# A helical minibinder on an MPN domain

The surface this binder covers belongs to an MPN domain-containing protein from Planctomycetota. At one end, a target helix presents proline and leucine among charged side chains. The middle offers phenylalanines and exposed backbone, and at the other end lies a loop that mixes acidic and hydrophobic residues.

Target sequence: MLVISAQAVAKIIEEAQRAYPHEGCGMLVGRREGEDFVVTEAPTAANENTDRPKVWYDLSPEDQLRISRDAQKRGLDVIGYYHSHPDHPAAPSEGDRSRAFGSFVYVIASVEKGKYKVMTAWTLDDEMAFPEHTAKFTRVEIK

Starting binder, 80 residues with two helices at the interface: SEEIKALIELMEFHVENFEEKSENLKELYEKIEERAAKDEEDKEFLKEQFEDQMRQLEEKFLKRMKKVLDKIEEVEEEEQ

Here is the predicted structure of the unmutated complex.
Amino acid sequence: MLVISAQAVAKIIEEAQRAYPHEGCGMLVGRREGEDFVVTEAPTAANENTDRPKVWYDLSPEDQLRISRDAQKRGLDVIGYYHSHPDHPAAPSEGDRSRAFGSFVYVIASVEKGKYKVMTAWTLDDEMAFPEHTAKFTRVEIK
Amino acid sequence: SEEIKALIELMEFHVENFEEKSENLKELYEKIEERAAKDEEDKEFLKEQFEDQMRQLEEKFLKRMKKVLDKIEEVEEEEQ
């Protein structure tokens, strides 16, 4: 389950709309509580891959280090990533799946004609992808 | 049996998924270290972060493998 603060939701929406018609992105800061992701902040990070939309670790390494160090100083962790889909559904692409890593939660926000529509949350689910023999994103409930 | 073959395939899937996630995680932290780390404090921080993330992946992987192995044992007891 993803438990996300109103402040973090607002930040994701703001970045998604600001970046339109491009992809906005950033990191999710909070803590893991068992199987749950408790997100309190969603700082923006620069996306360095401009040749084609790339996901999770195409973010500026400098921003990732800064955000991670800042989170640690406050007793928090980076526990996930987010980006927006301008004029596309809030669902992972094959590129999103193949580049995912770790035990992070992934949030996708759709923006249609410059306006936020919906956000979804995902983890890679090893158990639900069988028997197709590929890891697949599984929908995570947002609370 | 067909059920045991399916469970073995599931184990193989878990291994492949763990390897893929682990390699992607390693590539991420290596990239951050190469581009952004300025001193030994940054490198040690990144090492600790990477090790923590790997530990989480390993725990998840081992839990899933145990579930599959328990199911294989259950099936073998039923088939004798």
């Amino acid at each position: 389950m993803l438990v996300i603060s109103a402040q973090a939701v607002a930040k994701i929406i703001e970045e998604a709309q600001r970046a339109y018609p491009h992809e906005g992105c950033g990191m999710l800061v909070g803590r893991r509580e068992g199987e749950d992701f408790v997100v309190t902040e969603a700082p923006t990070a620069a996306n360095e891959n401009t040749d084609r939309p790339k996901v999770w670790y195409d973010l500026s390494p400098e921003d990732q280090l800064r955000i991670s160090r800042d989170a640690q100083k406050r007793g928090l962790d980076v526990i996930g990533y987010y980006h927006s889909h301008p004029d596309h559904p809030a669902a992972p692409s094959e590129g999103d799946r193949s580049r995912a890593f770790g035990s992070f939660v992934y949030v996708i926000a759709s923006v249609e004609k410059g306006k936020y529509k919906v956000m979804t949350a995902w983890t890679l689910d090893d158990e639900m992808a069988f028997p197709e023999h590929t890891a697949k994103f599984t929908r995570v409930e947002i609370k | 049996s067909e059920e045991i073959k399916a469970l073995i395939e599931l184990m193989e899937f878990h291994v492949e998924n763990f390897e893929e996630k682990s390699e992607n995680l390693k590539e991420l932290y290596e990239k951050i270290e190469e581009r952004a780390a300025k001193d030994e404090e940054d490198k040690e921080f990144l090492k600790e972060q990477f090790e923590d993330q790997m530990r989480q992946l390993e725990e998840k992987f081992l839990k899933r493998m145990k579930k599959v192995l328990d199911k294989i044992e259950e099936v073998e007891e039923e088939e004798q």

All structures and outcomes here come from a model's predictions, and none from experiment. Each variant is built on and compared with the reference, meaning the best design so far.

## The two ends of the interface

Variant 1. What happens when the starting binder takes L10→F, N17→S and K21→R in helix 1, with F45→H in helix 2?

Result: The prediction is essentially unchanged, so the mutations are dropped. Binder S17 and R21 give up a hydrogen bond and a salt bridge to target D126, while position 10 moves from target F130 to M128. Binder H45 loses target L65 but hydrogen-bonds to S68 and Q72, so new polar contacts may offset what is lost.

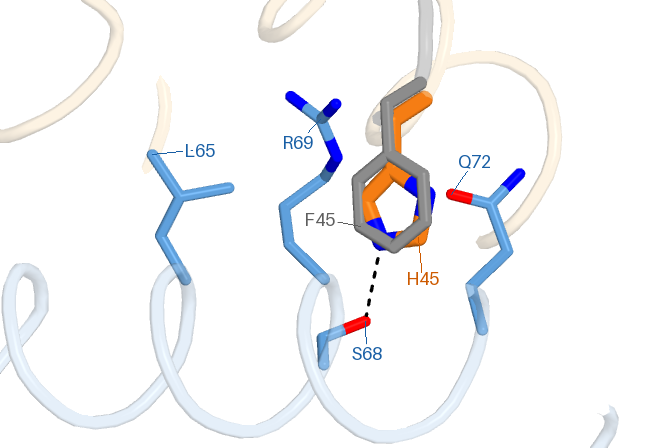
F45→H beside target L65, S68, R69 and Q72, with the old side chain gray, the new one orange and target residues blue. In every panel, a dashed line is a polar contact in that particular model; a bond that most other predictions lack is treated as absent in the text.

Variant 2. How does helix 1 respond to A6→F, H14→N, K31→Y and A36→L?

Result: A large predicted loss follows. The binder can no longer be placed reliably, leaving no new contacts to examine. In the reference, binder A36 sits against target P61, E62 and L65, where leucine might be too bulky, but any of the mutations could contribute.

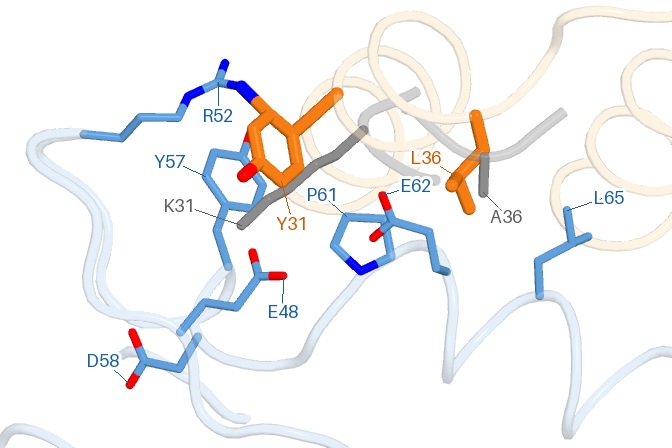
K31→Y and A36→L with target residues including Y57, P61, E62 and L65.

Variant 3. What comes of F13→E, L28→I and K31→R in helix 1, together with R64→N in helix 2?

Result: This is a predicted gain, and it becomes the reference. The binder shifts: its I28 reaches target Y57 as well as F101, its R31 adds a salt bridge to target E48, and its unchanged K21 now meets target F101 and the backbone of A100. These additions may outweigh the costs at the acidic loop, where binder E13 sheds nearly all of phenylalanine's packing and position 64 loses its salt bridge to target D126.

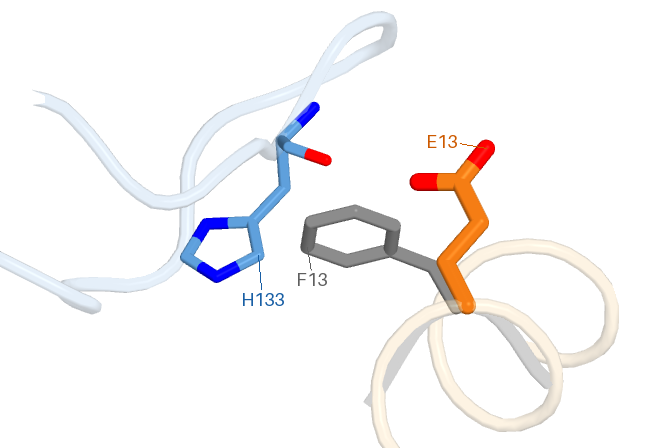
F13→E near target H133, with the old binder laid onto the new pose.

## The central patch around target F101

Variant 4. Do L10→E, E20→K and L25→Y in helix 1, plus E48→D in helix 2, alter the prediction?

Result: Hardly at all, and the reference stays. Binder Y25 keeps leucine's contact with target F101 and adds a hydrogen bond to E127, though binder K21 leaves F101. Position 10 still rests on target F130, and binder positions 20 and 48 have no lasting partner before or after.

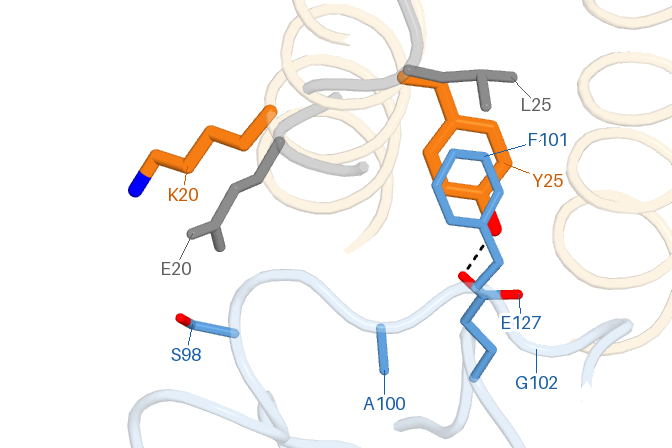
L25→Y and E20→K with target S98, A100, F101, G102 and E127.

Variant 5. What is the effect of K21→F and I32→N, both in helix 1?

Result: The pair brings a large predicted loss. Binder K21 hydrogen-bonds to the backbone of target A100, which a phenylalanine side chain cannot do. Binder N32 retains target P61 but loses Q64, and binder Q53 detaches from target S103 and F104. The missing donor and the polar group at a packing site are both plausible causes.

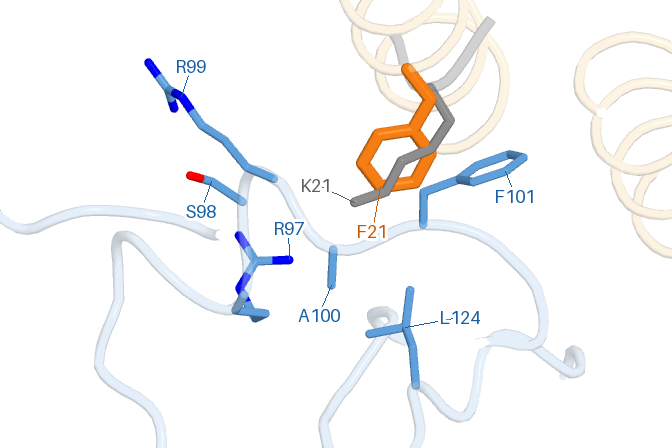
K21→F among target R97, S98, R99, A100, F101 and L124.

Variant 6. Where do E13→Q, E20→A, K21→M and A36→L in helix 1 leave the design?

Result: Far behind the reference, with a large predicted loss. Binder M21 lies against target F101 and L124 but lacks lysine's backbone hydrogen bond, and binder L36 loses target L65. The pose shifts, separating binder I32 from target P61 and Q64. Binder positions 13 and 20 make little or no contact, so suspicion falls on 21 and 36.

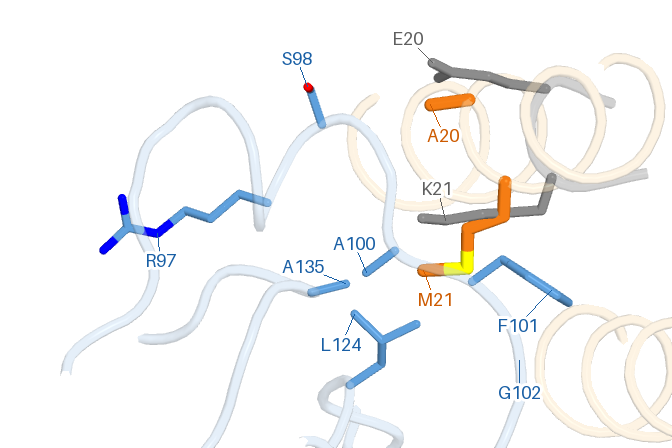
K21→M and E20→A with target residues including S98, A100, F101 and L124.

## The acidic loop and the target helix

Variant 7. How does the binder fare with H14→I and N17→Y, a turn apart on helix 1?

Result: It makes a predicted gain, and both mutations enter the reference. Binder I14 trades histidine's contacts with target H133 for hydrophobic packing against M128. Where binder N17 has no stable partner, the longer tyrosine hydrogen-bonds to target D126 and lies against D126, M128 and A135. Binder K60 and K67 also form salt bridges to target D126 and E127. The credit belongs to the pair.

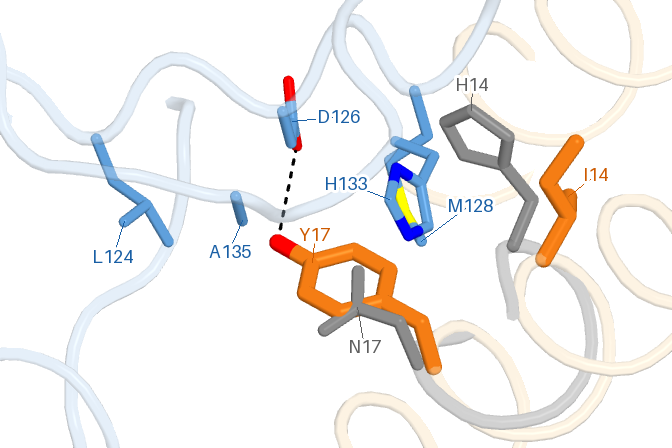
N17→Y and H14→I with target L124, D126, M128, H133 and A135.

Variant 8. What follows from E13→A in helix 1 and R55→E, K60→M and E76→K in helix 2?

Result: The prediction holds level, and nothing is kept. Binder M60 loses the salt bridge to target D126 but rests against D126 and E127, suggesting that a charge here is dispensable. Alanine at 13 still touches target H133, while binder positions 55 and 76 remain unengaged.

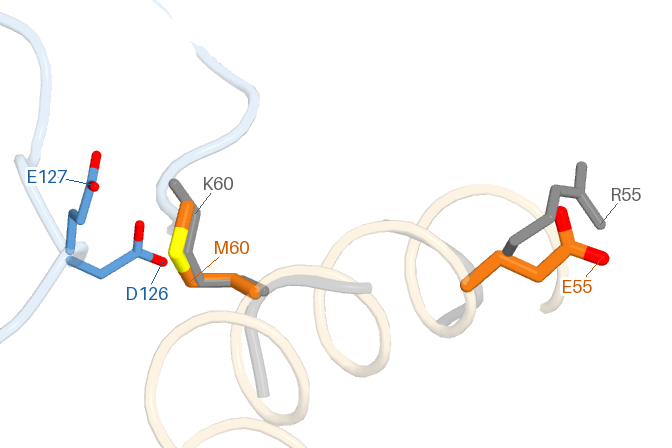
K60→M and R55→E with target D126 and E127.

Variant 9. Does exchanging isomers in helix 1, through I14→L and I28→L, matter?

Result: No clear difference is predicted, so both isoleucines stay. Binder L14 keeps target M128 and adds H133, while binder L28 moves from target F101 to Y57. These sites appear to accept either branching pattern.

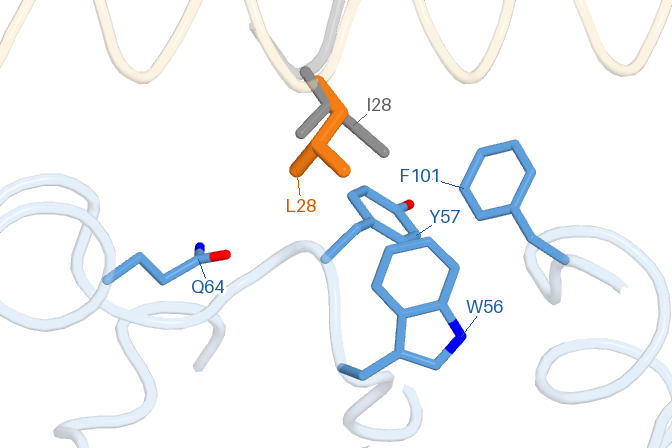
I28→L among target W56, Y57, Q64 and F101.

Variant 10. What about I32→V in helix 1 with E41→Q in helix 2?

Result: The variant roughly ties with the reference and is set aside. Binder V32 loses target Q64 but keeps a hydrophobic group on P61, so losing Q64 alone probably does not explain variant 5. Binder position 41 only grazes target R69, charged or not.

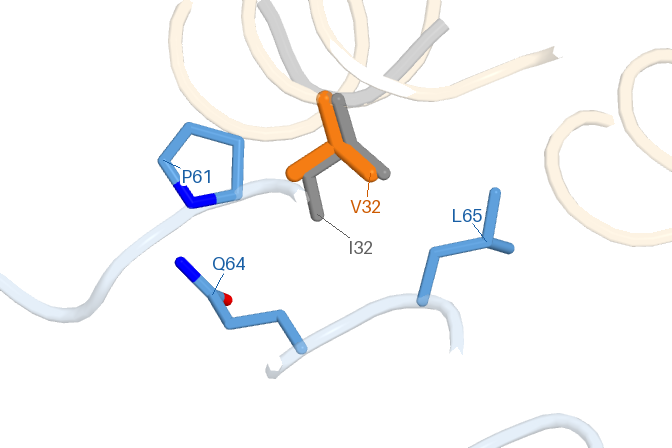
I32→V beside target P61, Q64 and L65.

Variant 11. How do Y17→R in helix 1 and L46→V, L57→I and K71→V in helix 2 compare with the reference?

Result: They amount to a predicted loss. Binder R17 keeps target M128 and bonds to the backbone of A129, but abandons tyrosine's contacts with D126 and A135. The shorter binder V46 scarcely reaches target L65. Either could account for the loss, since binder I57 still meets target F101 and position 71 has no steady partner.

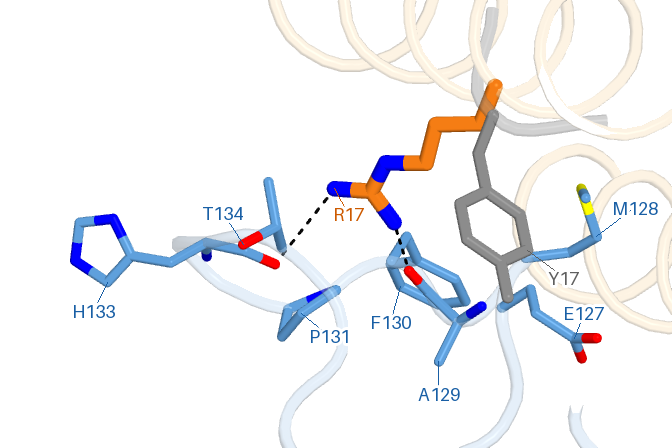
Y17→R with target residues including E127, M128, A129 and H133.

Variant 12. What do E13→S in helix 1 and N64→W in helix 2 produce?

Result: The outcome is a predicted loss. In the reference, binder N64 hydrogen-bonds to the target backbone at D126 and M128. Tryptophan keeps the D126 bond and spreads onto E127 and F130, but loses M128, and binder Y17 lets go of target D126. With binder S13 still on target H133, the likelier cause is a large ring disturbing the fit at the loop.

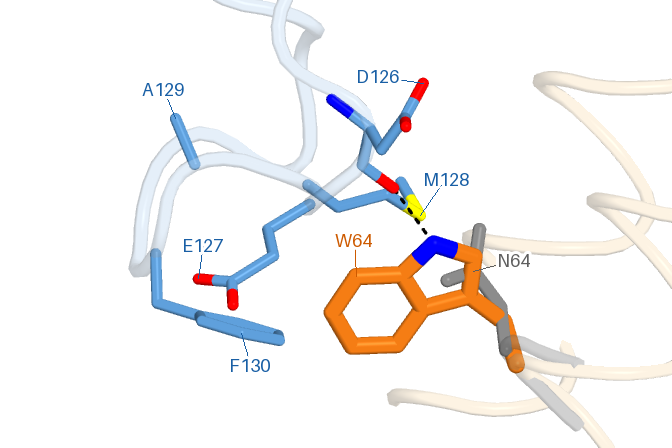
N64→W along target D126, E127, M128, A129 and F130.

Variant 13. Suppose E13→A in helix 1 is paired with K63→R in helix 2: what then?

Result: Neither gain nor loss is predicted, and the reference stands. Binder A13 only brushes target H133, and binder R63 lacks lysine's salt bridge to target E127. Neither contact seems to bear much weight.

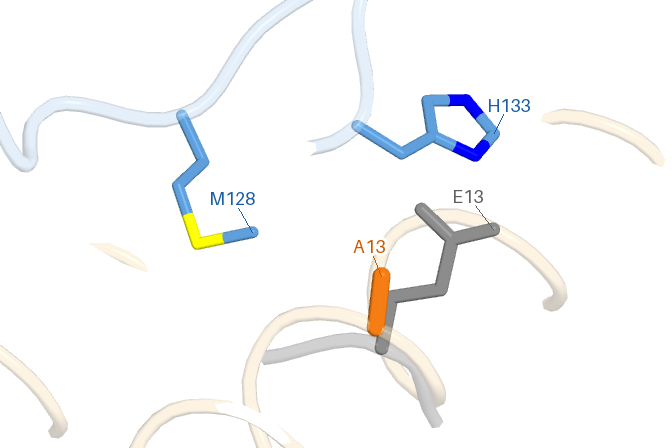
E13→A near target M128 and H133.

Variant 14. How does helix 2 take K60→S and E78→A?

Result: The prediction scarcely moves, so neither is retained. Binder S60 replaces the salt bridge to target D126 with a hydrogen bond. Binder Y17 loses its own bond to that aspartate as binder F18 settles against it, perhaps an even exchange. Binder position 78 stays out of contact.

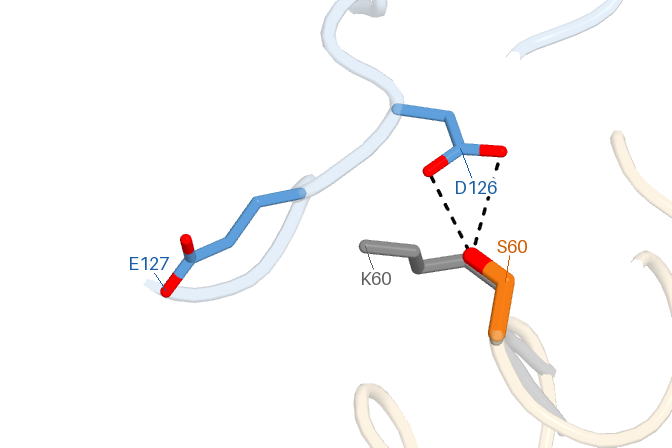
K60→S beside target D126 and E127.

Variant 15. What changes with E3→L in helix 1 and F50→Y in helix 2?

Result: Little changes in the prediction, and the reference remains. Neither binder position engages the target consistently before or after, which fits the flat outcome.

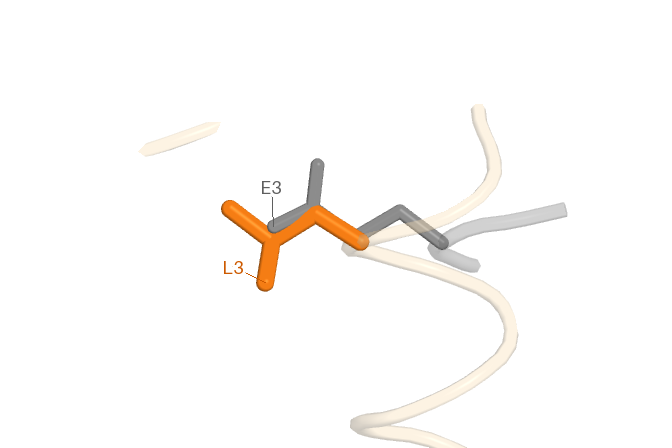
E3→L, with no target residue near enough to draw.

## Across the binding face

Variant 16. What is predicted for A36→M in helix 1 with E41→D, Q53→M and N64→I in helix 2?

Result: The predicted loss is large. Binder I64 has no side-chain amide to bond with the target backbone at D126 and M128. Binder M53 gains target F101 but forfeits the hydrogen bond to S103, and binder M36 keeps target L65 but loses E62. Binder position 41 still just skims target R69. Lost hydrogen bonds and added bulk at 36 may both contribute.

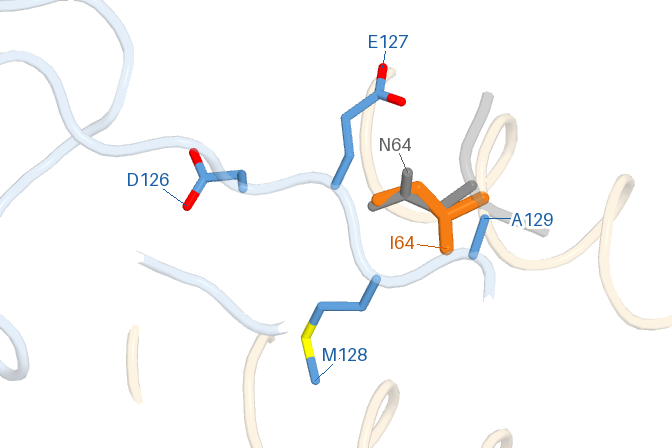
N64→I with target D126, E127, M128 and A129.

Variant 17. How do A36→W in helix 1 and F45→N in helix 2 work together?

Result: They give a large predicted loss, with no dependable placement of the binder. In the reference, both positions touch target L65, and binder F45 also covers target S68, R69 and Q72. Tryptophan may crowd this helix while asparagine leaves it uncovered, but there are no new contacts to confirm that.

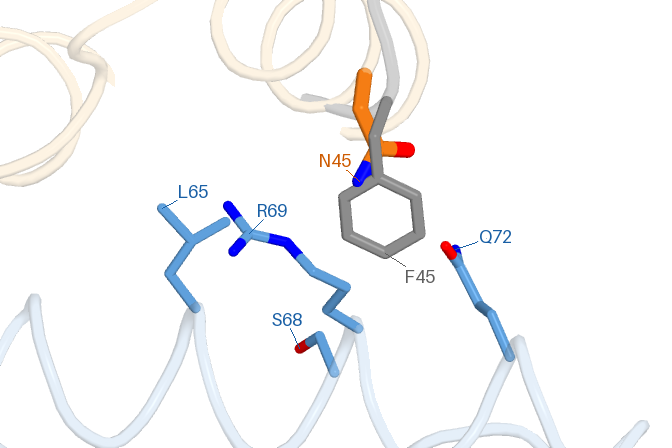
F45→N with target L65, S68, R69 and Q72.

Variant 18. What happens with E13→A and N24→L in helix 1, plus K60→V and K63→R in helix 2?

Result: A predicted gain makes this the reference. Binder N24 only grazes target S98 and F101, whereas leucine nestles against R99 and F101. Binder V60 touches target D126 without a salt bridge, and binder A13 and R63 keep target H133 and E127, respectively. Because E13→A with K63→R is neutral in variant 13, the gain probably involves the other two mutations. The nonpolar packing of L24 is an attractive explanation, though it is not isolated.

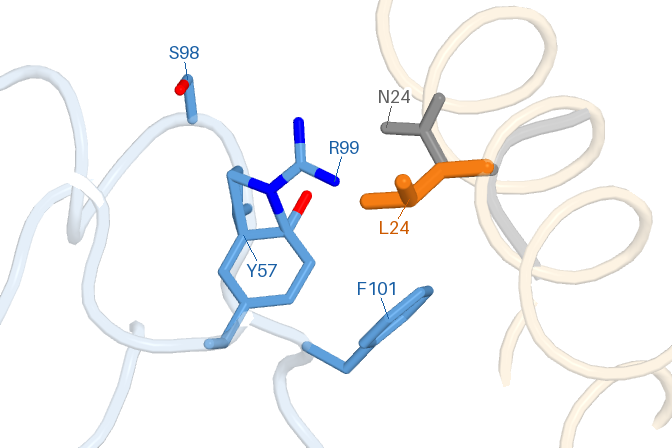
N24→L among target Y57, S98, R99 and F101.

Variant 19. Where do L24→D, I32→Q and R35→K in helix 1, with N64→R in helix 2, lead?

Result: To a large predicted loss. Binder D24 loses leucine's hold on target R99 and F101, and binder Q32 loses target Q64. Binder K35, though still positive, makes neither of arginine's salt bridges to target E48 and E62. Binder R64 bonds to the target backbone at D126 but no longer at M128. With contacts lost across the face, no single mutation can be blamed.

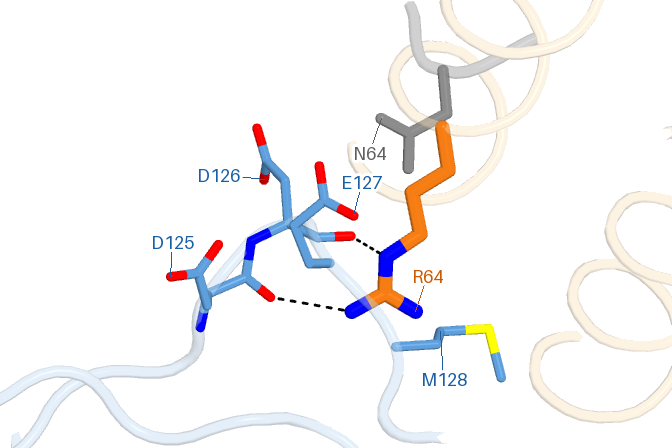
N64→R beside target D125, D126, E127 and M128.

## The whole interface

The best design is variant 18, which carries forward variants 3 and 7, with position 13 changed again to alanine. It shows a large predicted gain over the start, and its interface is modelled with confidence.

Final sequence: SEEIKALIELMEAIVEYFEEKSELLKEIYERIEERAAKDEEDKEFLKEQFEDQMRQLEEVFLRNMKKVLDKIEEVEEEEQ

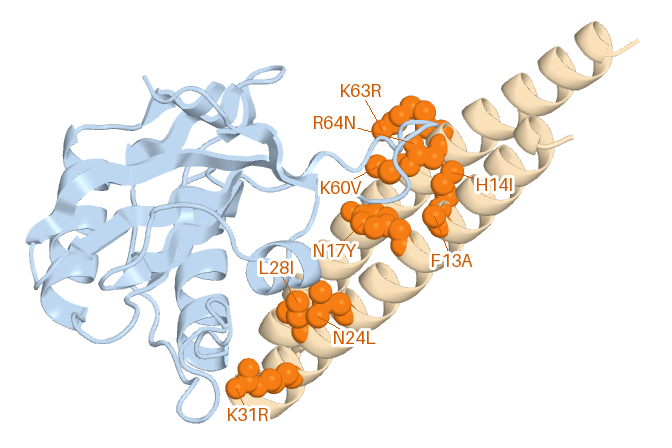
The final complex, with the target pale blue, the binder pale orange and side chains that differ from the start as orange spheres.

Since the mutations always come in groups, the preferences at single positions are inferences. Against the target helix, the predictions favor a small alanine at binder position 36, a branched hydrophobic residue at 32 for target P61, and a ring at 45, either phenylalanine or histidine. Binder arginines at 31 and 35 suit the nearby target acids E48, D58 and E62.

In the center, they favor aliphatic side chains at binder positions 24, 25, 28 and 57 around target F101. Beside these, binder K21 donates hydrogen bonds to the target backbone at R97, S98 and A100, and binder Q53 bonds to target S103.

At the acidic loop, they favor isoleucine or leucine at binder position 14 for target M128, tyrosine at 17 for target D126 and A135, and asparagine at 64 for the loop's backbone. Binder positions 13, 60 and 63 appear more forgiving.

The changes to avoid are those that accompany predicted losses: bulk at binder position 36, an amide at 32 or 45, aspartate at 24, arginine at 17, a nonpolar replacement for K21, and a larger or hydrophobic replacement for N64. Overall, the predictions favor hydrophobic packing where the target offers nonpolar side chains, and hydrogen-bonding groups where it exposes its backbone.